Q: The target is a UBP-type domain-containing protein from Actinomycetes, possibly a single domain of it: MSECVHVAELPRPEPDPLSETCRECAADGTHPVQLRLCLACGHVGCCDSSVGRHATGHFRSTGHAVMRSFERGESWRWCFADGSIV

The starting design is a 65-residue minibinder: MDEELREMMLEFARRYPRTFRKMKEMGMSPASVADPMGALGFPANRFLALAQRNPEMFRRIMAEQ

Folding the sequences together gives this model.
């Protein structure tokens, strides 16, 4: 299989985070379990173990398919469109 | 239940061996693993609760390949 085309389309360098935490969680009054960074635009959203699942919601609303962990010491990336770690 | 965690992780590793290997290689925590698991149809919140209750079982299964 070829590499993920969504990774190939990502901006370089990686965008700056738009916030330090998930702003949707703050607006909803919920606590993020962990944070994810959208590699297309810098959106910071909560993970799927969180009540809000705002990182997945961001993919669904924008089509930005690739995110990474925004937790200290973690470097993994996920492509929502391909359903794989990239 | 500890056996439930084991069964869930082994089934995930069977269904998605490349993804499981990548998660293992990257040293992903239970909360990080929960996102791919949920996206691939596994009960992510249940997985996380089980793994947080028994972190030694989580680590052992991740190490076993």
């Amino acid at each position: 299989m070829s590499e993920c085309v969504h990774v190939a389309e990502l901006p370089r360098p990686e965008p700056d985070p738009l916030s330090e935490t998930c702003r949707e969680c703050a607006a909803d009054g919920t606590h993020p379990v962990q944070l994810r960074l959208c590699l297309a635009c810098g959106h910071v959203g909560c993970c799927d173990s969180s009540v809000g699942r705002h990182a997945t919601g961001h993919f669904r609303s924008t089509g930005h398919a690739v995110m990474r962990s925004f937790e200290r010491g973690e470097s993994w990336r996920w492509c929502f469109a391909d359903g794989s770690i990239v | 239940m500890d056996e439930e965690l084991r069964e869930m992780m082994l089934e995930f590793a069977r269904r998605y061996p490349r993804t499981f290997r990548k998660m293992k290689e990257m040293g992903m925590s239970p909360a990080s693993v929960a996102d791919p698991m949920g996206a691939l149809g596994f009960p992510a919140n249940r997985f996380l609760a089980l793994a947080q209750r028994n972190p030694e079982m989580f680590r052992r299964i991740m190490a076993e390949q």

How does it sit on the target?

A: All structures and outcomes here are computed rather than measured, so real binding may differ. The binder's T19 and K22, on helix 2, lie against target I85. Binder M26 touches target W76, and M28, in the following loop, reaches both. From helix 3, S32 hydrogen-bonds to target Q34, E74 and W76, D35 forms a salt bridge with target R36, and P36, A39 and L40 gather around target W78. This design is the baseline until a candidate betters it.

Q: Does the binder mutation M28→I improve or worsen binding?

A: It worsens predicted binding, so M28 stays. Methionine spans target W76 and I85, whereas the isoleucine candidate cannot be placed reliably. Isoleucine is also hydrophobic, but its shorter, branched shape may not cover the same gap.

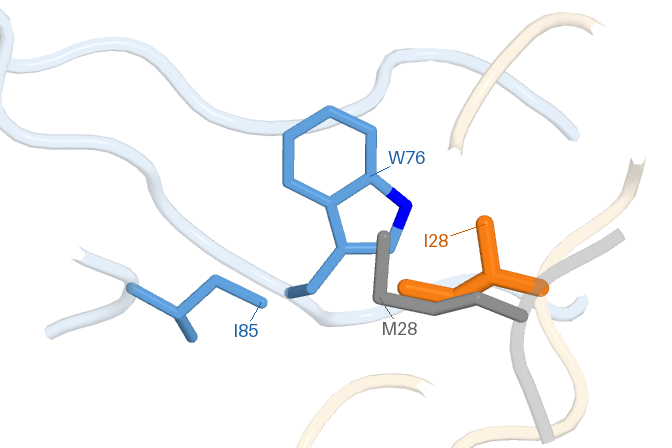
Binder M28→I beside target W76 and I85, with the old side chain gray, the new one orange and target residues blue. Dashes in these pictures mark polar contacts in a single prediction; the discussion ignores those that don't recur across predictions.

Q: Does T19→N leave binding unchanged?

A: No, predicted binding goes up, and this candidate becomes the baseline. Threonine simply rests against target I85, while asparagine hydrogen-bonds to the backbone of target G83 and I85. Its amide seems well suited to the exposed backbone of that strand, even though binder S32 loses its bond to target Q34.

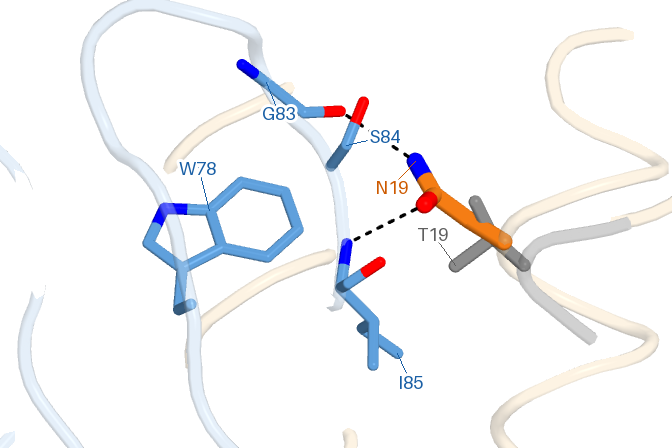
Binder T19→N with target W78, G83, S84 and I85.

Q: What does K22→M do to affinity?

A: It leaves predicted affinity about the same, and K22 stays. Methionine keeps the contact with target I85 but gives up lysine's hydrogen bond to that residue's backbone, which suggests the bond contributes little here.

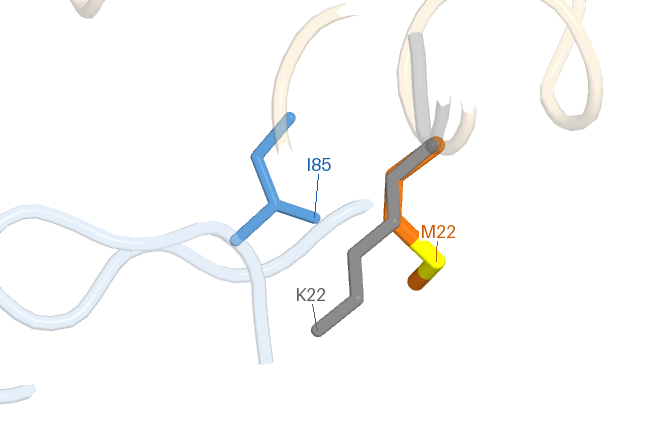
Binder K22→M beside target I85.

Q: Is binding better or worse with S32→L?

A: Much worse, in the prediction. Serine on helix 3 sits against target W76 and hydrogen-bonds to both it and E74. With leucine, no dependable binding arrangement emerges. Its side chain cannot make those bonds and is probably too bulky for the space.

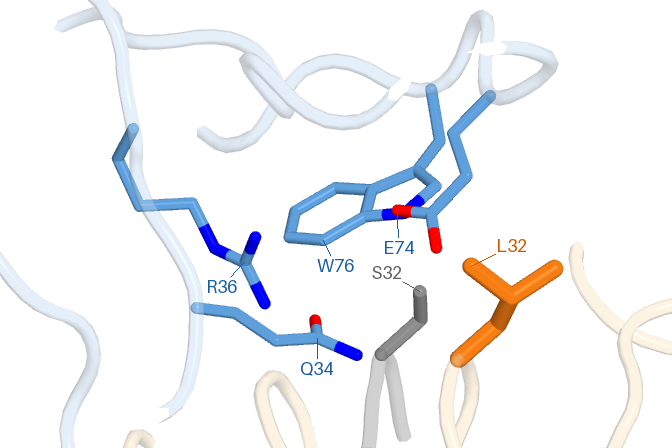
Binder S32→L with target Q34, R36, E74 and W76.

Q: Does binding stay the same with M26→E?

A: Yes, roughly, as modelled, so M26 remains. Methionine on helix 2 touches target S75 and W76 in this baseline. Glutamate still touches W76 and hydrogen-bonds to S75, while binder K22 loses its bond to the target I85 backbone. The position appears to tolerate a charge.

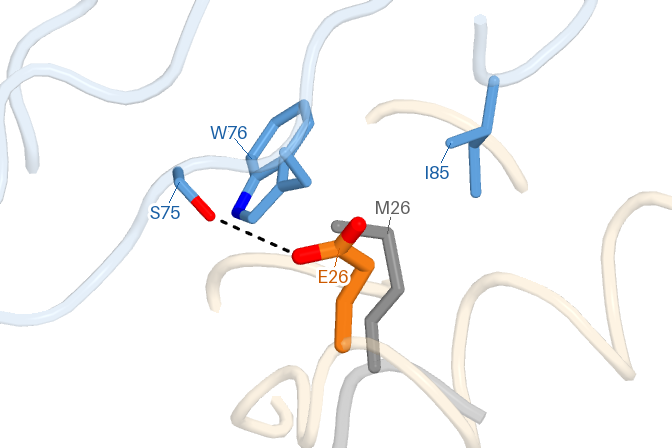
Binder M26→E with target S75, W76 and I85.

Q: How does M28→E affect affinity?

A: It sharply reduces predicted affinity. Methionine's contacts with target W76 and I85 give way to a complex too uncertain to interpret. A plausible reason is that a carboxylate is costly to strip of water between an aromatic ring and a hydrocarbon side chain.

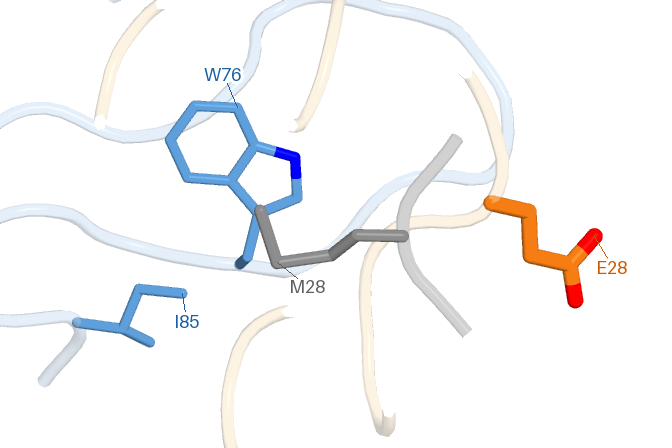
Binder M28→E beside target W76 and I85.

Q: Does S32→Y help or hurt binding?

A: It hurts predicted binding badly, and the binder no longer has a trustworthy placement. Tyrosine has a hydroxyl too, but at the end of a large ring, which probably cannot fit where serine bonds to target E74 and W76.

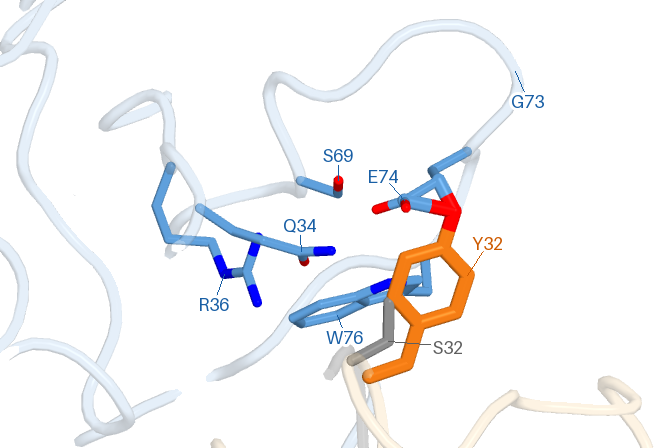
Binder S32→Y among target residues including Q34, R36, E74 and W76.

Q: Is binding unchanged by K22→R?

A: Yes, predicted binding is essentially unchanged, and lysine stays. Arginine keeps the positive charge and does the same job, leaning on target I85 and hydrogen-bonding to its backbone.

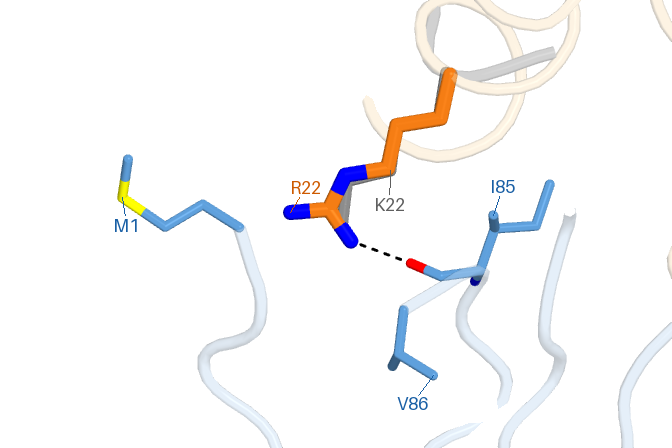
Binder K22→R with target M1, I85 and V86.

Q: What happens to affinity with A39→K?

A: Predicted affinity rises, and K39 joins N19 in the baseline. Alanine on helix 3 touches only target W78. Lysine also reaches target F80 and D48, forming a salt bridge with the latter. Its hydrocarbon stem likely suits the aromatic rings while its charged tip pairs with the acid. Elsewhere, binder P36 gains contact with target W76, and binder D35 loses its bond to the target D48 backbone.

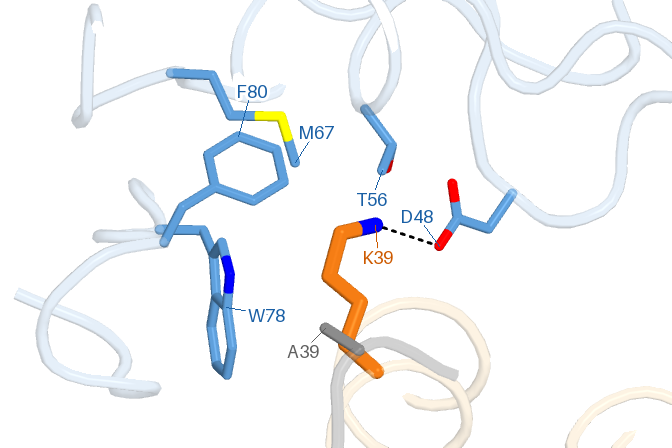
Binder A39→K with target D48, T56, M67, W78 and F80.

Q: Does S32→N strengthen or weaken binding?

A: It weakens modelled binding, so serine stays. Asparagine touches target E74 and W76 but makes neither of serine's hydrogen bonds, although binder D35 gains a contact with W76. Being polar seems insufficient without the geometry to form those bonds.

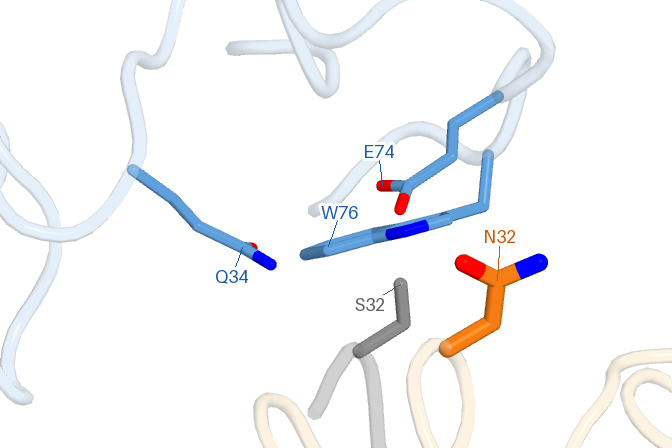
Binder S32→N with target Q34, E74 and W76.

Q: With K39 now in place, does K22→R leave binding as it is?

A: Yes, the prediction is again about level, and K22 is kept. In this background, both lysine and arginine lie against target I85 without a hydrogen bond, so arginine offers no evident advantage.

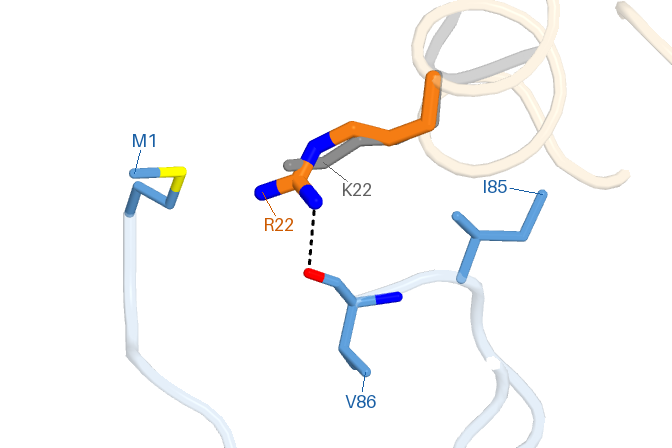
Binder K22→R near target M1, I85 and V86.

Q: What does P36→I do to affinity?

A: It raises computed affinity, and I36 is carried forward. Both residues touch target W76 and W78, while binder K39 and L40 lose close contact with target D48 and G83, respectively. The contacts alone therefore don't explain the gain. Isoleucine may fit the tryptophans more snugly, or steady helix 3 by supplying the backbone NH that proline lacks.

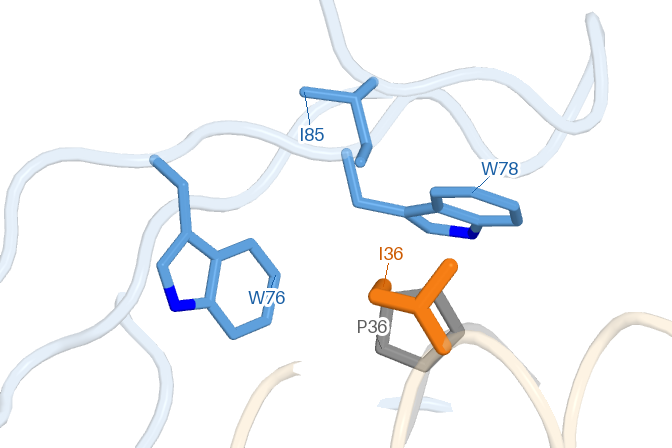
Binder P36→I with target W76, W78 and I85.

Q: Does A31→E improve or worsen binding?

A: It improves predicted binding, and E31 enters the baseline. Alanine on helix 3 only grazes target Q34, whereas the longer glutamate lies against it. Binder K39 also regains close contact with target D48. The extra reach toward a polar neighbour may be what helps, though no new hydrogen bond appears.

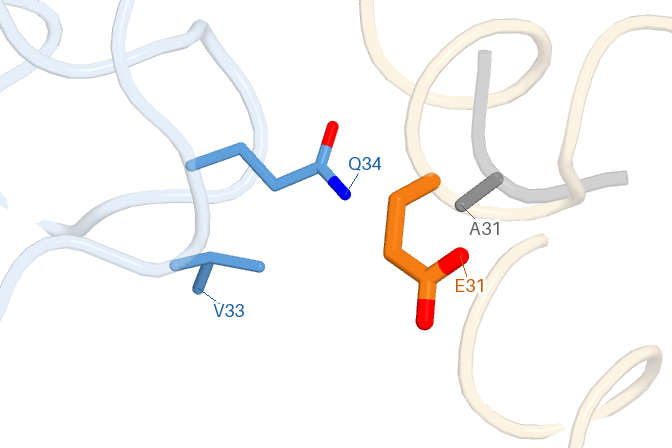
Binder A31→E beside target V33 and Q34.

Q: Does I36→W leave binding unchanged?

A: No, predicted binding falls steeply, so I36 stays. In this baseline isoleucine touches target W76, W78 and I85, and tryptophan does too. However, binder S32 loses its hydrogen bond to target W76 and gains one to Q34, suggesting that the large ring disturbs the neighbouring fit.

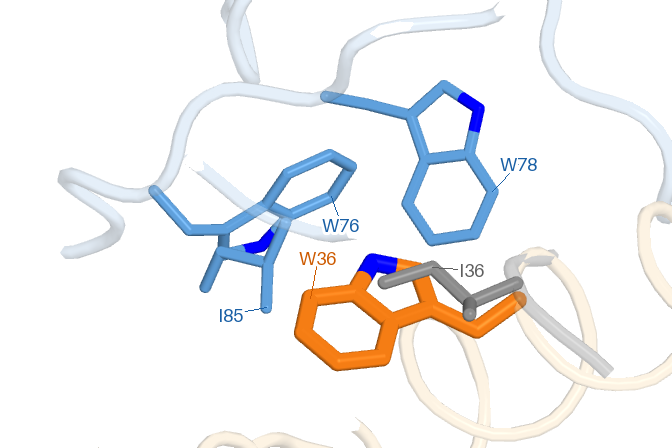
Binder I36→W with target W76, W78 and I85.

Q: How does affinity respond to K22→L?

A: It drops in the prediction, and lysine remains. Leucine touches target I85 but loses the backbone hydrogen bond that lysine makes in this baseline. Binder R18 picks up a bond to that backbone, and binder K39 loses contact with target M67. Methionine gave up the same bond without evident cost, so leucine's branched shape or the changed background may matter more.

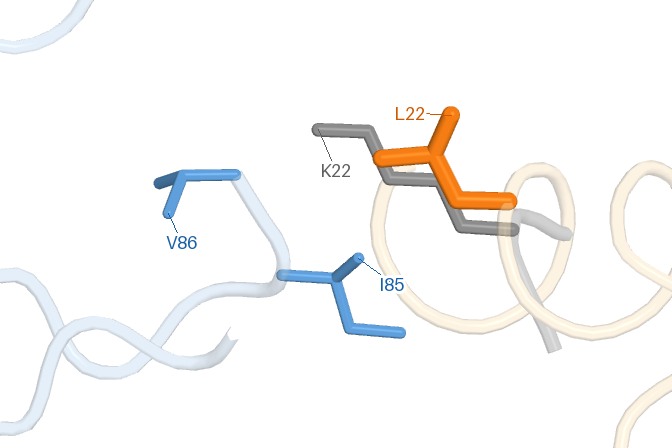
Binder K22→L beside target I85 and V86.

Q: Is binding better or worse after the reversal I36→P?

A: Far worse, as computed, so isoleucine is kept. Proline still meets target W76 and W78 but not I85. Binder S29 loses a hydrogen bond to target E74, and binder K39 loses target M67, although binder N19 gains contact with target S84. These scattered changes hint that position 36 influences how the whole binder is seated.

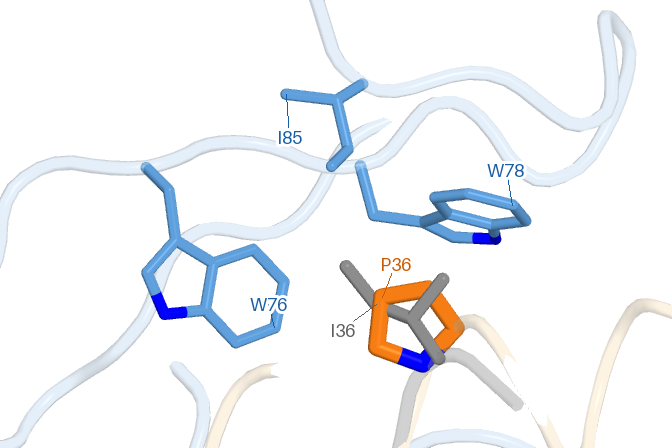
Binder I36→P with target W76, W78 and I85.

Q: Does binding stay the same with N45→R?

A: No, predicted binding goes up, and R45 is adopted. Both side chains touch target S49 from helix 4, so that contact doesn't explain the difference. Binder K39 gains a backbone hydrogen bond with target D48, which may reflect a closer fit along this target loop.

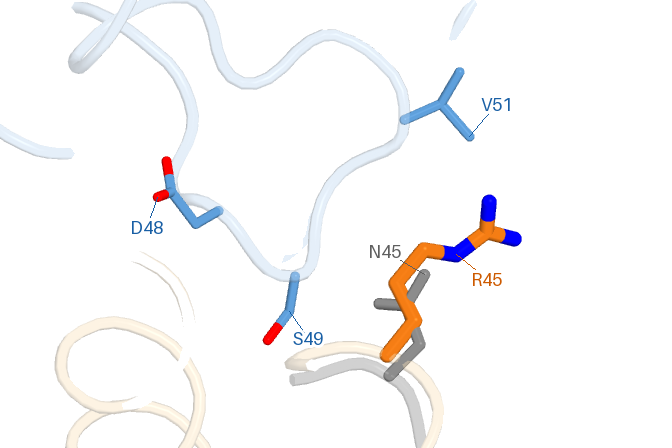
Binder N45→R with target D48, S49 and V51.

Q: Which design comes out best overall?

A: The one combining T19→N, A31→E, P36→I, A39→K and N45→R. It is predicted to bind far better than the starting design, with a confidently modelled interface. Its sequence is: MDEELREMMLEFARRYPRNFRKMKEMGMSPESVADIMGKLGFPARRFLALAQRNPEMFRRIMAEQ

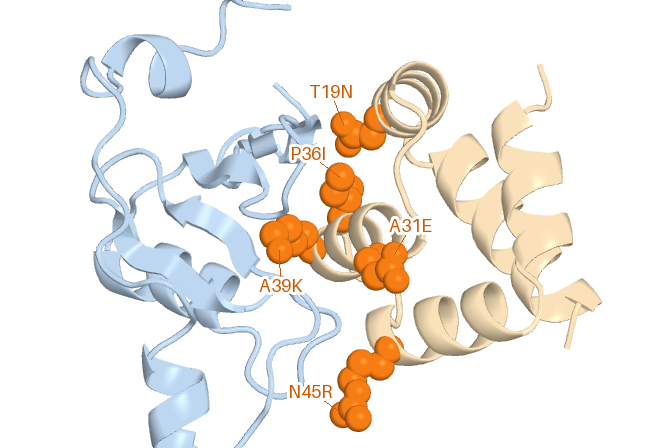
The whole final complex, with the target pale blue, the binder pale orange and side chains that differ from the start as orange spheres.

Q: What does this target want from a binder?

A: The predictions favor well-fitted hydrophobic cover over target W76, W78 and I85. On the binder, that means a flexible methionine at 28 and a medium-sized isoleucine at 36, supported by M26 and L40.

Around that patch, they favor polar groups with suitable reach: a small serine at 32 for target E74 and W76, asparagine at 19 for the backbone of target G83 and I85, and lysine at 39 to cross target W78 and F80 and pair with D48. Longer side chains also fare well in binder E31, beside target Q34, and binder R45, beside target S49. Binder D35 retains its salt bridge to target R36, though no candidate tests its importance.

Binder position 26 tolerates glutamate, and 22 tolerates methionine or arginine, without predicted gain. The predictions argue against leucine at 22, isoleucine or especially glutamate at 28, larger replacements for serine at 32, and proline or tryptophan at 36.